Interviewer: The target is a putative low-complexity protein from cyanobacteria, and the binder is a 72-residue minibinder.

Target: MKATLLKIAALSITLLSATPAFAQNPTHINQLIETNLCAACNLAGADLSGTHLIGADLRNADLSGANLQDVNLEGADLTGANLQGANLQGAYINSATLTRTNLEGVNLTDANLSFADLTDANLSAANLSNINLVGANLQDAVIPKEMLGLAQ

Starting binder: MNFGKEFPEYDELALKNPEANAFHREAIKRIGREIMLRLKRGELTEEEADDEAMRQLREAMDAFMEENGLAQ

The two are predicted to dock like this:
């Protein structure tokens, strides 16, 4: 009986864009890497550094404190995600959707967010050294003082 | 693979045309998701994935430009 439930949980991974964010082992990390679909997943503190997540569905995911150094999130959908305190140093996030994303205290040093949609994002206390924000939409975003000259 | 580094030529269009900006973002999302799944499943090599992504993005952007009167 228990083995059957594990098989059902593994088969449910293909439907995870709507599943609850609690663990359905082995891990939400494997789901993300294998399917590119991890909406509402619990990825807090995950080590995803250097991974290729182009176009990933990460809506409402918990990525707080995650290591996302040098990750490729180009075109990813991070709407409503929590990235508080995450390390995004050197990440490729260009053309991503980051609407209503919590980016408080993130490290975005050397990150590329060109053409990203950051509408209503919270960037308070973020480290934005050498960030590329060309063409990004910062409407209604909360930004650190040093960024005020980059708003469009 | 790094699509952002491989396709800088569409940045100039996206800066000048908000509809192109939105279309480009959606195209990268759609194409990136498909190609990454095939790469992760071993159906494509990295070189094949790069070539296929470039072809698909160029085709989508060219069609968008023709449909919107932006083609040369």
């Amino acid at each position: 009986m228990k083995a059957t439930l594990l098989k059902i949980a593994a088969l449910s991974i293909t439907l995870l864009s709507a599943t609850p964010a609690f663990a359905q082992n082995p891990t939400h990390i494997n789901q993300l890497i294998e399917t590119n679909l991890c909406a509402a997943c619990n990825l807090a503190g995950a080590d995803l550094s250097g991974t290729h997540l182009i176009g990933a569905d990460l809506r409402n995911a918990d990525l707080s404190g995650a290591n996302l150094q040098d990750v490729n999130l180009e075109g990813a959908d991070l709407t409503g995600a929590n990235l508080q305190g995450a390390n995004l140093q050197g990440a490729y996030i260009n053309s991503a959707t980051l609407t209503r994303t919590n980016l408080e205290g993130v490290n975005l040093t050397d990150a590329n967010l060109s053409f990203a949609d950051l509408t209503d994002a919270n960037l308070s206390a973020a480290n934005l050294s050498n960030i590329n924000l060309v063409g990004a939409n910062l409407q209604d975003a909360v930004i650190p003082k040093e960024m005020l000259g980059l708003a469009q | 693979m790094n699509f952002g580094k491989e396709f800088p030529e569409y940045d100039e269009l996206a800066l000048k045309n908000p509809e192109a900006n939105a279309f480009h973002r959606e195209a990268i999302k759609r194409i990136g998701r498909e190609i990454m799944l095939r790469l992760k499943r071993g159906e494509l090599t990295e070189e094949e994935a790069d070539d296929e992504a470039m072809r698909q993005l160029r085709e989508a952007m060219d069609a968008f430009m023709e449909e919107n009167g932006l083609a040369q």

What is the site like?

Designer: Mostly loops, with the target's acidic Asp57, Glu74, Asp77 and Asp117 among its hydrophobic Ile54, Phe115 and Val134. All structures and binding outcomes here are computed predictions, not measurements.

Interviewer: The binder's Lys29, in helix 2, forms a salt bridge with target Asp77. Is arginine in its place a predicted improvement?

Designer: No, roughly equal, so the starting design remains the current lead. Arginine meets target Gly55 and Asp77 and hydrogen-bonds to Thr97 and the Gly75 backbone, perhaps offsetting the lost bridge.

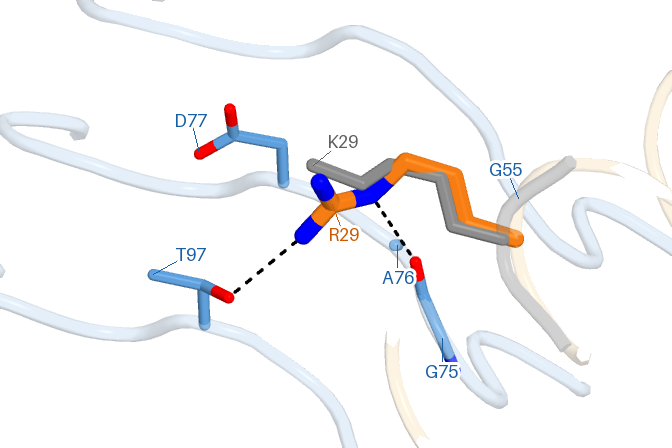
Arginine in place of Lys29 near target Gly75, Asp77 and Thr97, with the old side chain gray, the new orange and target residues blue. Dashes in these pictures mark polar contacts in a single prediction; the text goes by what most predictions agree on, which may be fewer bonds.

Interviewer: Take methionine in place of Lys5, phenylalanine for Leu15, histidine for Arg25 and phenylalanine for Gly32. On the target, Lys5 grazes Tyr92, Leu15 contacts Phe115 and Val134, Arg25 meets Ser95, Phe115 and Asp117, and Gly32 brushes Ile54. Is this variant predicted to bind more poorly?

Designer: Yes, far more poorly, with no reliable placement. Losing Arg25 may contribute, but the four effects are entangled.

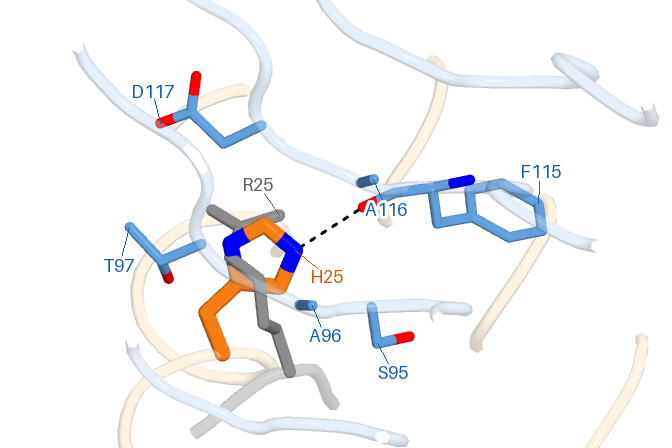
Histidine in place of Arg25, near target Ser95, Phe115 and Asp117.

Interviewer: Gly4, in the binder's opening loop, makes a backbone hydrogen bond to target Glu74. With alanine there, how does predicted binding compare?

Designer: It is comparable. Alanine keeps that bond and touches target Asn94, but binder Arg25 loses its bond to the target's Phe115 backbone, possibly cancelling any gain.

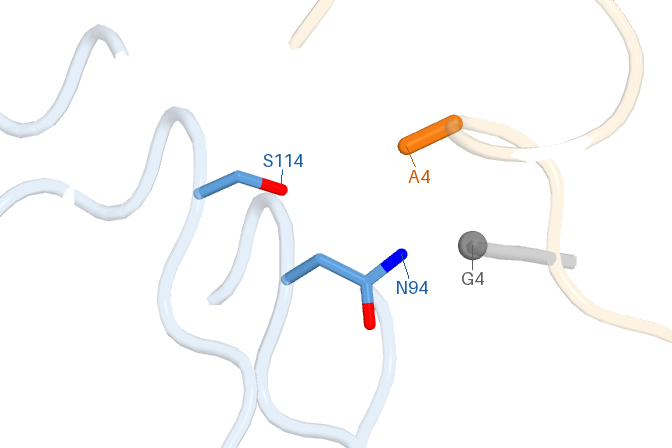
Alanine in place of Gly4 near target Asn94 and Ser114, with the old binder overlaid on the new pose.

Interviewer: Binder Arg33, in helix 2, rests against target Leu37 and hydrogen-bonds to the Gly55 backbone. Is lysine an expected improvement?

Designer: No, a step backward, and the pose is uncertain. Lysine keeps the charge, so arginine's reach and broad hydrogen-bonding tip probably matter.

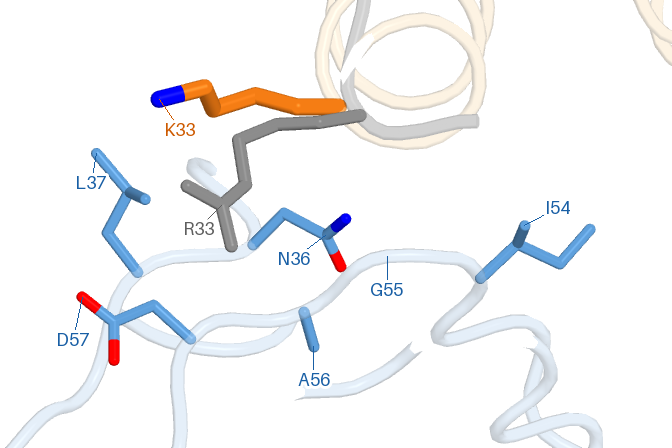
Lysine in place of Arg33, near target Leu37, Gly55 and Asp57.

Interviewer: Consider glutamate in place of Asp11, tyrosine for Lys29, phenylalanine for Arg33 and tyrosine for Leu37. The originals contact target Phe115, Asp77, Gly55 and Thr35, respectively. Is modelled binding poorer?

Designer: Yes, poorer, without a dependable pose. Trading two positive side chains for aromatic rings may suit this acidic surface badly.

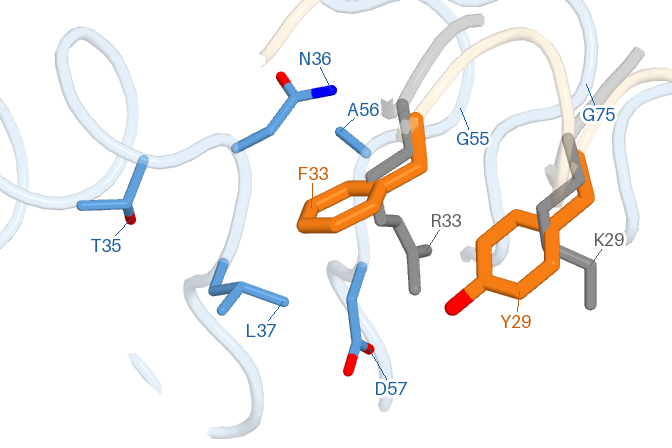
Phenylalanine in place of Arg33 and tyrosine in place of Lys29, near target Leu37, Gly55 and Asp57.

Interviewer: Binder Arg25, in helix 2, lies against target Ser95 and Asp117 and bonds to the Phe115 backbone. How does tyrosine alone in its place compare?

Designer: It is predicted to bind far worse, and its placement is unresolved. A rigid, neutral ring probably cannot reproduce that hydrogen bond or complement the nearby acid.

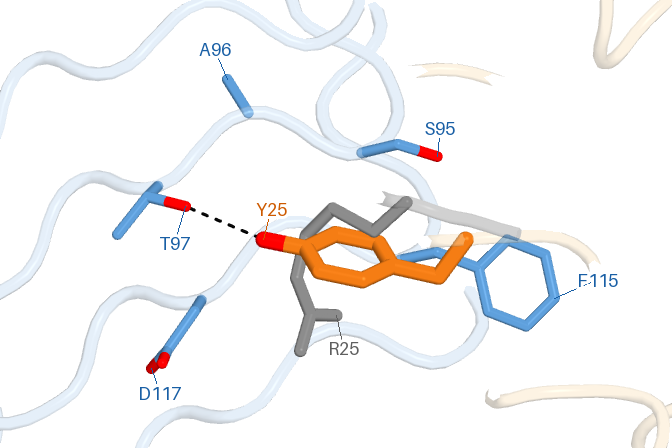
Tyrosine in place of Arg25, near target Ser95, Phe115 and Asp117.

Interviewer: Is valine in place of Ile28, which touches target Glu74 from helix 2, predicted to improve on the current lead?

Designer: No, roughly equal. Valine touches target Ser95 instead, while binder Lys40 stops packing against target Ile33. A slightly smaller branched side chain seems tolerated.

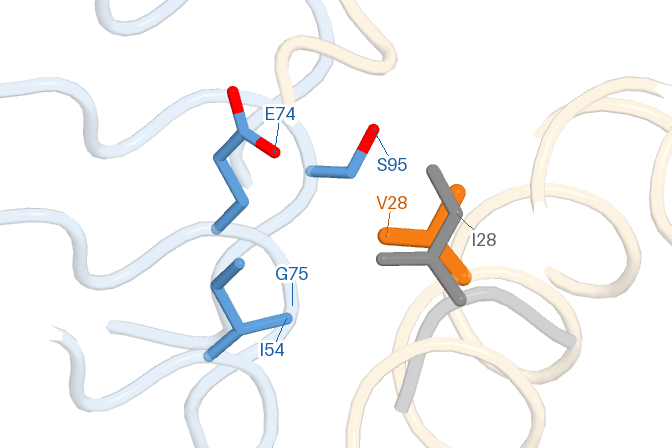
Valine in place of Ile28, near target Glu74 and Ser95.

Interviewer: Binder Asp11, in helix 1, leans on target Phe115. Does glutamate alone there make a poorer predicted binder?

Designer: No, an equivalent one. The contact and charge persist, and binder Arg33 gains a contact with target Asp57 without evident benefit.

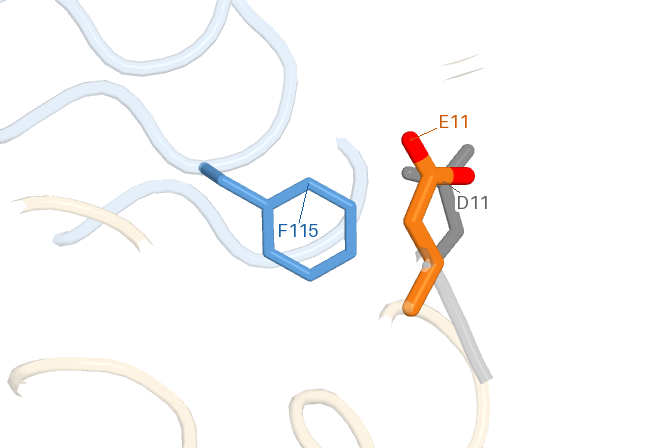
Glutamate in place of Asp11, beside target Phe115.

Interviewer: With glycine in place of Lys5, a loop residue that just grazes target Tyr92, how does the binder compare?

Designer: It is expected to bind comparably. Glycine makes no lasting contact, suggesting the lysine contributes little.

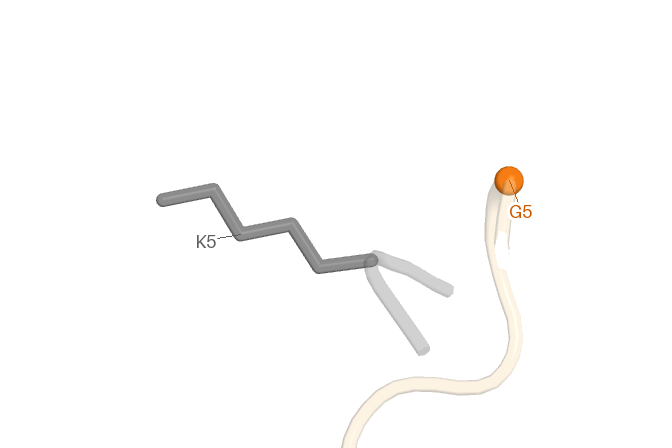
Glycine in place of Lys5, with the old binder overlaid on the new pose.

Interviewer: The binder's Leu37, in helix 2, sits against target Thr35. Is methionine a predicted improvement?

Designer: No, roughly equal. It only skims target Thr35 and Asn36, so close hydrophobic packing here seems dispensable.

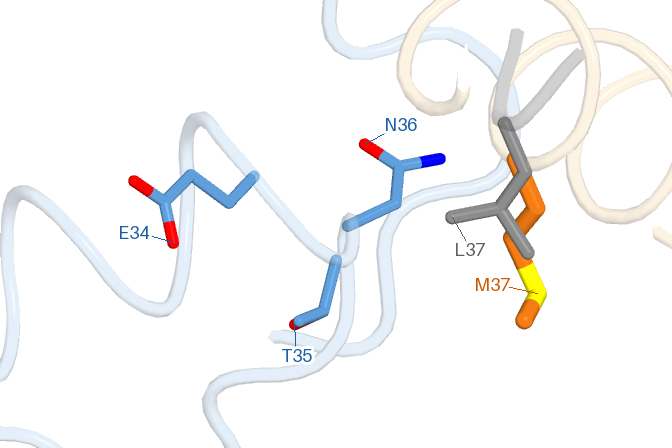
Methionine in place of binder Leu37, near target Thr35 and Asn36.

Interviewer: Take asparagine in place of Gly4, phenylalanine for His24, tyrosine for Arg25 and tryptophan for Met36. On the target, Gly4 bonds to Glu74, His24 brushes Ser95, Arg25 bonds to Phe115, and Met36 covers His52 and Ile54. Is predicted binding poorer?

Designer: Yes, far poorer, with no trustworthy pose. Tyrosine at 25 is very damaging alone and could suffice to explain this.

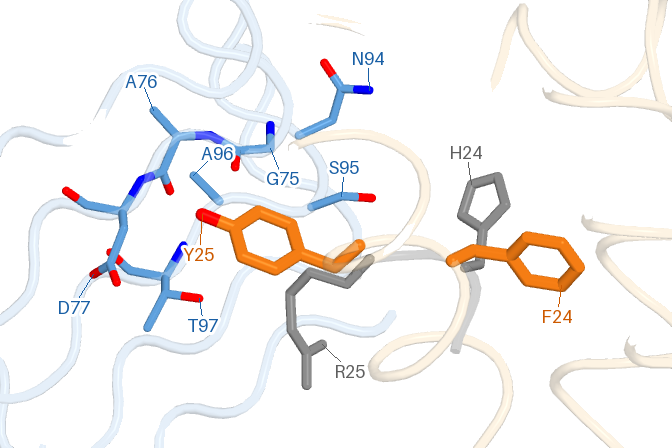
Tyrosine in place of Arg25 and phenylalanine in place of His24, overlaid on the earlier pose near target Asn94, Ser95 and Thr97.

Interviewer: With methionine in place of His24, that helix 2 residue brushing target Ser95, how does the binder compare?

Designer: It is predicted to bind better and becomes the current lead. Methionine reaches target Phe115, and binder Arg33 picks up target Asp57. That second contact also appears without benefit with glutamate at 11, so flexible, nonpolar packing against the ring is the likelier cause.

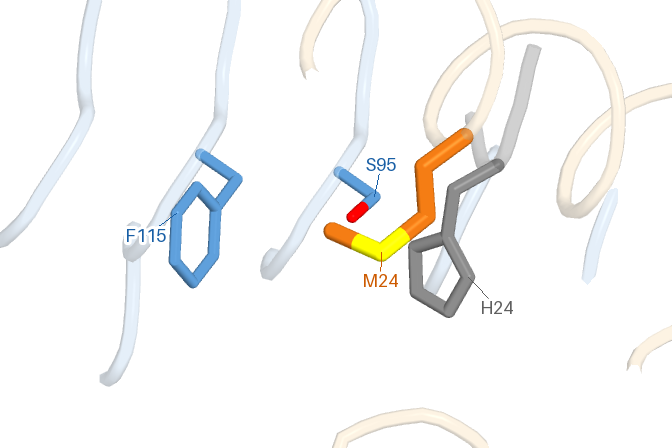
Methionine in place of His24, near target Ser95 and Phe115.

Interviewer: With Met24 kept, is glutamine in place of binder Leu37, which rests on target Thr35, an expected improvement?

Designer: Yes, an improvement, and it joins the current lead. Glutamine hydrogen-bonds to the Thr35 backbone. Neither leucine's nor methionine's side chain can do that, which plausibly explains the gain.

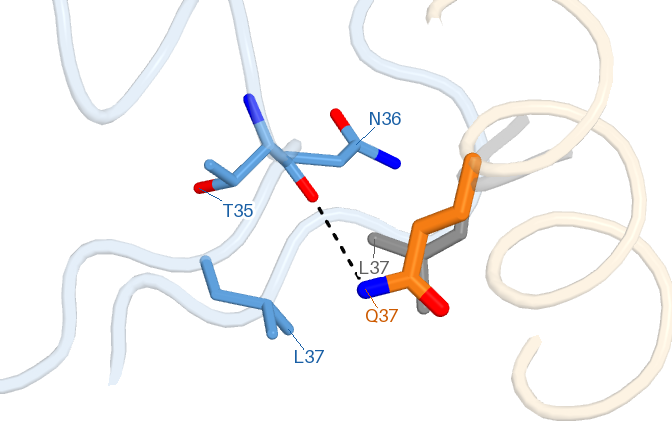
Glutamine in place of binder Leu37, near target Thr35 and Asn36.

Interviewer: Consider methionine in place of Leu15, glycine for Arg25, glutamate for Arg33 and lysine for Met36. On the target, Leu15 contacts Phe115 and Val134, Arg25 now forms a salt bridge with Asp117, Arg33 meets Leu37, Gly55 and Asp57, and Met36 covers His52 and Ile54. Is computed binding poorer?

Designer: Yes, far poorer, and no clear pose emerges. Removing both arginines and putting an acid near target Asp57 are plausible causes, though neither is isolated.

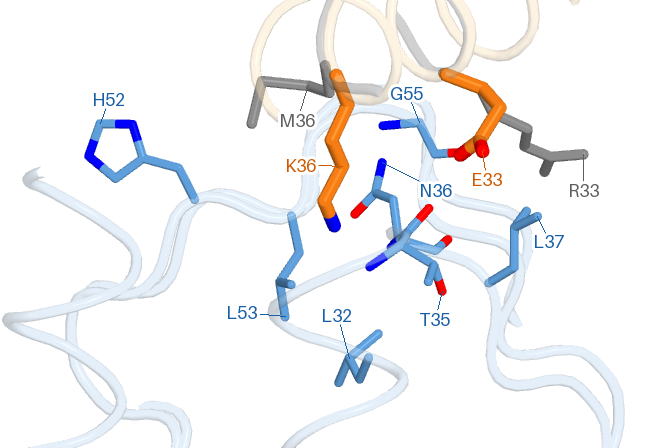
Glutamate in place of Arg33 and lysine in place of Met36, overlaid on the earlier pose near target Leu37, His52 and Gly55.

Interviewer: Take alanine in place of Gly4, lysine for Glu6, alanine for Asp11 and arginine for Lys29. Glu6, in the loop, has no regular partner, while the others contact target Glu74, Phe115 and Asp77, respectively. How does this variant compare?

Designer: It is predicted to bind far better, and all four substitutions carry forward. Ala4 and Ala11 touch target Phe115, Arg29 meets target Gly75 and Asp77, and Lys6 has no stable contact. Binder Asn2 gains hydrogen bonds to target Glu74 and Asn94, while binder Met1 trades its bond to target Asn72 for packing against Glu74.

Ala4 and Arg29 each change little alone in the starting design. Shedding negative charge near an acidic target may help, as may the loop's new contacts, but no single substitution can take the credit.

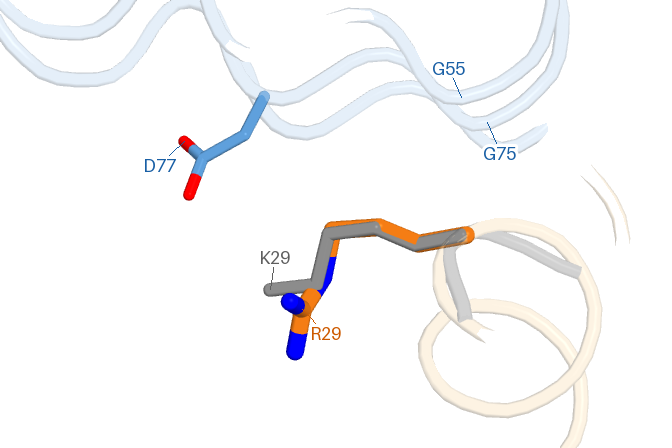
Arginine in place of Lys29, near target Gly55, Gly75 and Asp77.

Interviewer: Binder Met65, in helix 3, has no persistent target contact. Is isoleucine there a predicted improvement?

Designer: No, roughly equal, so methionine stays. Isoleucine finds no partner either, as expected away from the interface.

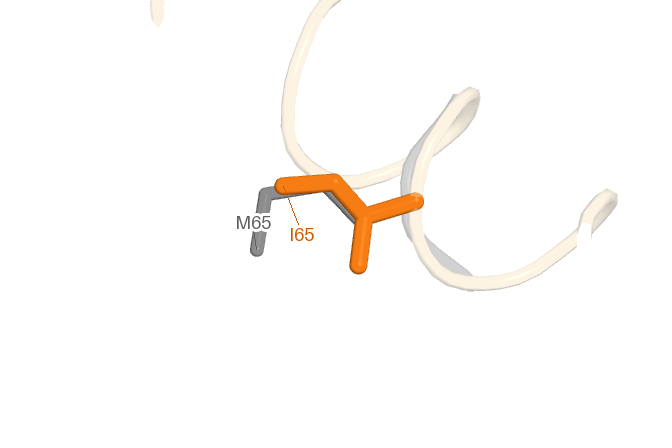
Isoleucine in place of binder Met65.

Interviewer: Consider serine in place of Arg25, asparagine for Ile28, phenylalanine for Met36 and serine for Lys40. On the target, Arg25 bonds to Phe115, Ile28 touches Glu74 and Ser95, Met36 covers Asn36, His52 and Ile54, and Lys40 bonds to the Ile33 backbone. Is predicted binding poorer?

Designer: Yes, far poorer, with no convincing placement. Every variant lacking Arg25 fares this badly, though the other substitutions may contribute.

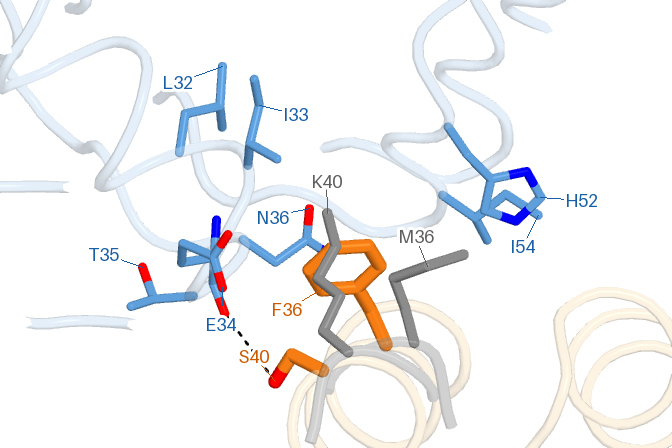
Phenylalanine in place of Met36 and serine in place of Lys40, near target Ile33, His52 and Ile54.

Interviewer: Which design comes out best overall?

Designer: The one carrying Ala4, Lys6, Ala11, Met24, Arg29 and Gln37. It is predicted to bind far better than the start, with a confidently modelled interface.

Final binder: MNFAKKFPEYAELALKNPEANAFMREAIRRIGREIMQRLKRGELTEEEADDEAMRQLREAMDAFMEENGLAQ

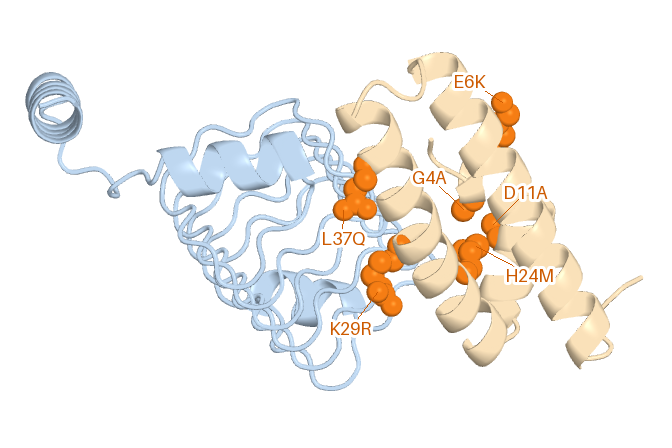
The final complex, with the target pale blue, the binder pale orange and substituted side chains as orange spheres.

Interviewer: What does this target want from a binder?

Designer: The predictions favor arginines at binder positions 25 and 33, each bonding to target backbone near an aspartate. They favor nonpolar side chains around target Phe115, notably Met24, alongside Ala4, Ala11, Ala14 and Leu15, and a hydrogen-bonding side chain such as glutamine at 37. Fewer acidic residues near the binder's start may help. Binder Met36 and Lys40 also line the interface, but change only in combinations, so their individual needs remain uncertain.

The predictions argue against replacing Arg25, or swapping Arg33 even for lysine: at that position, positive charge alone appears insufficient.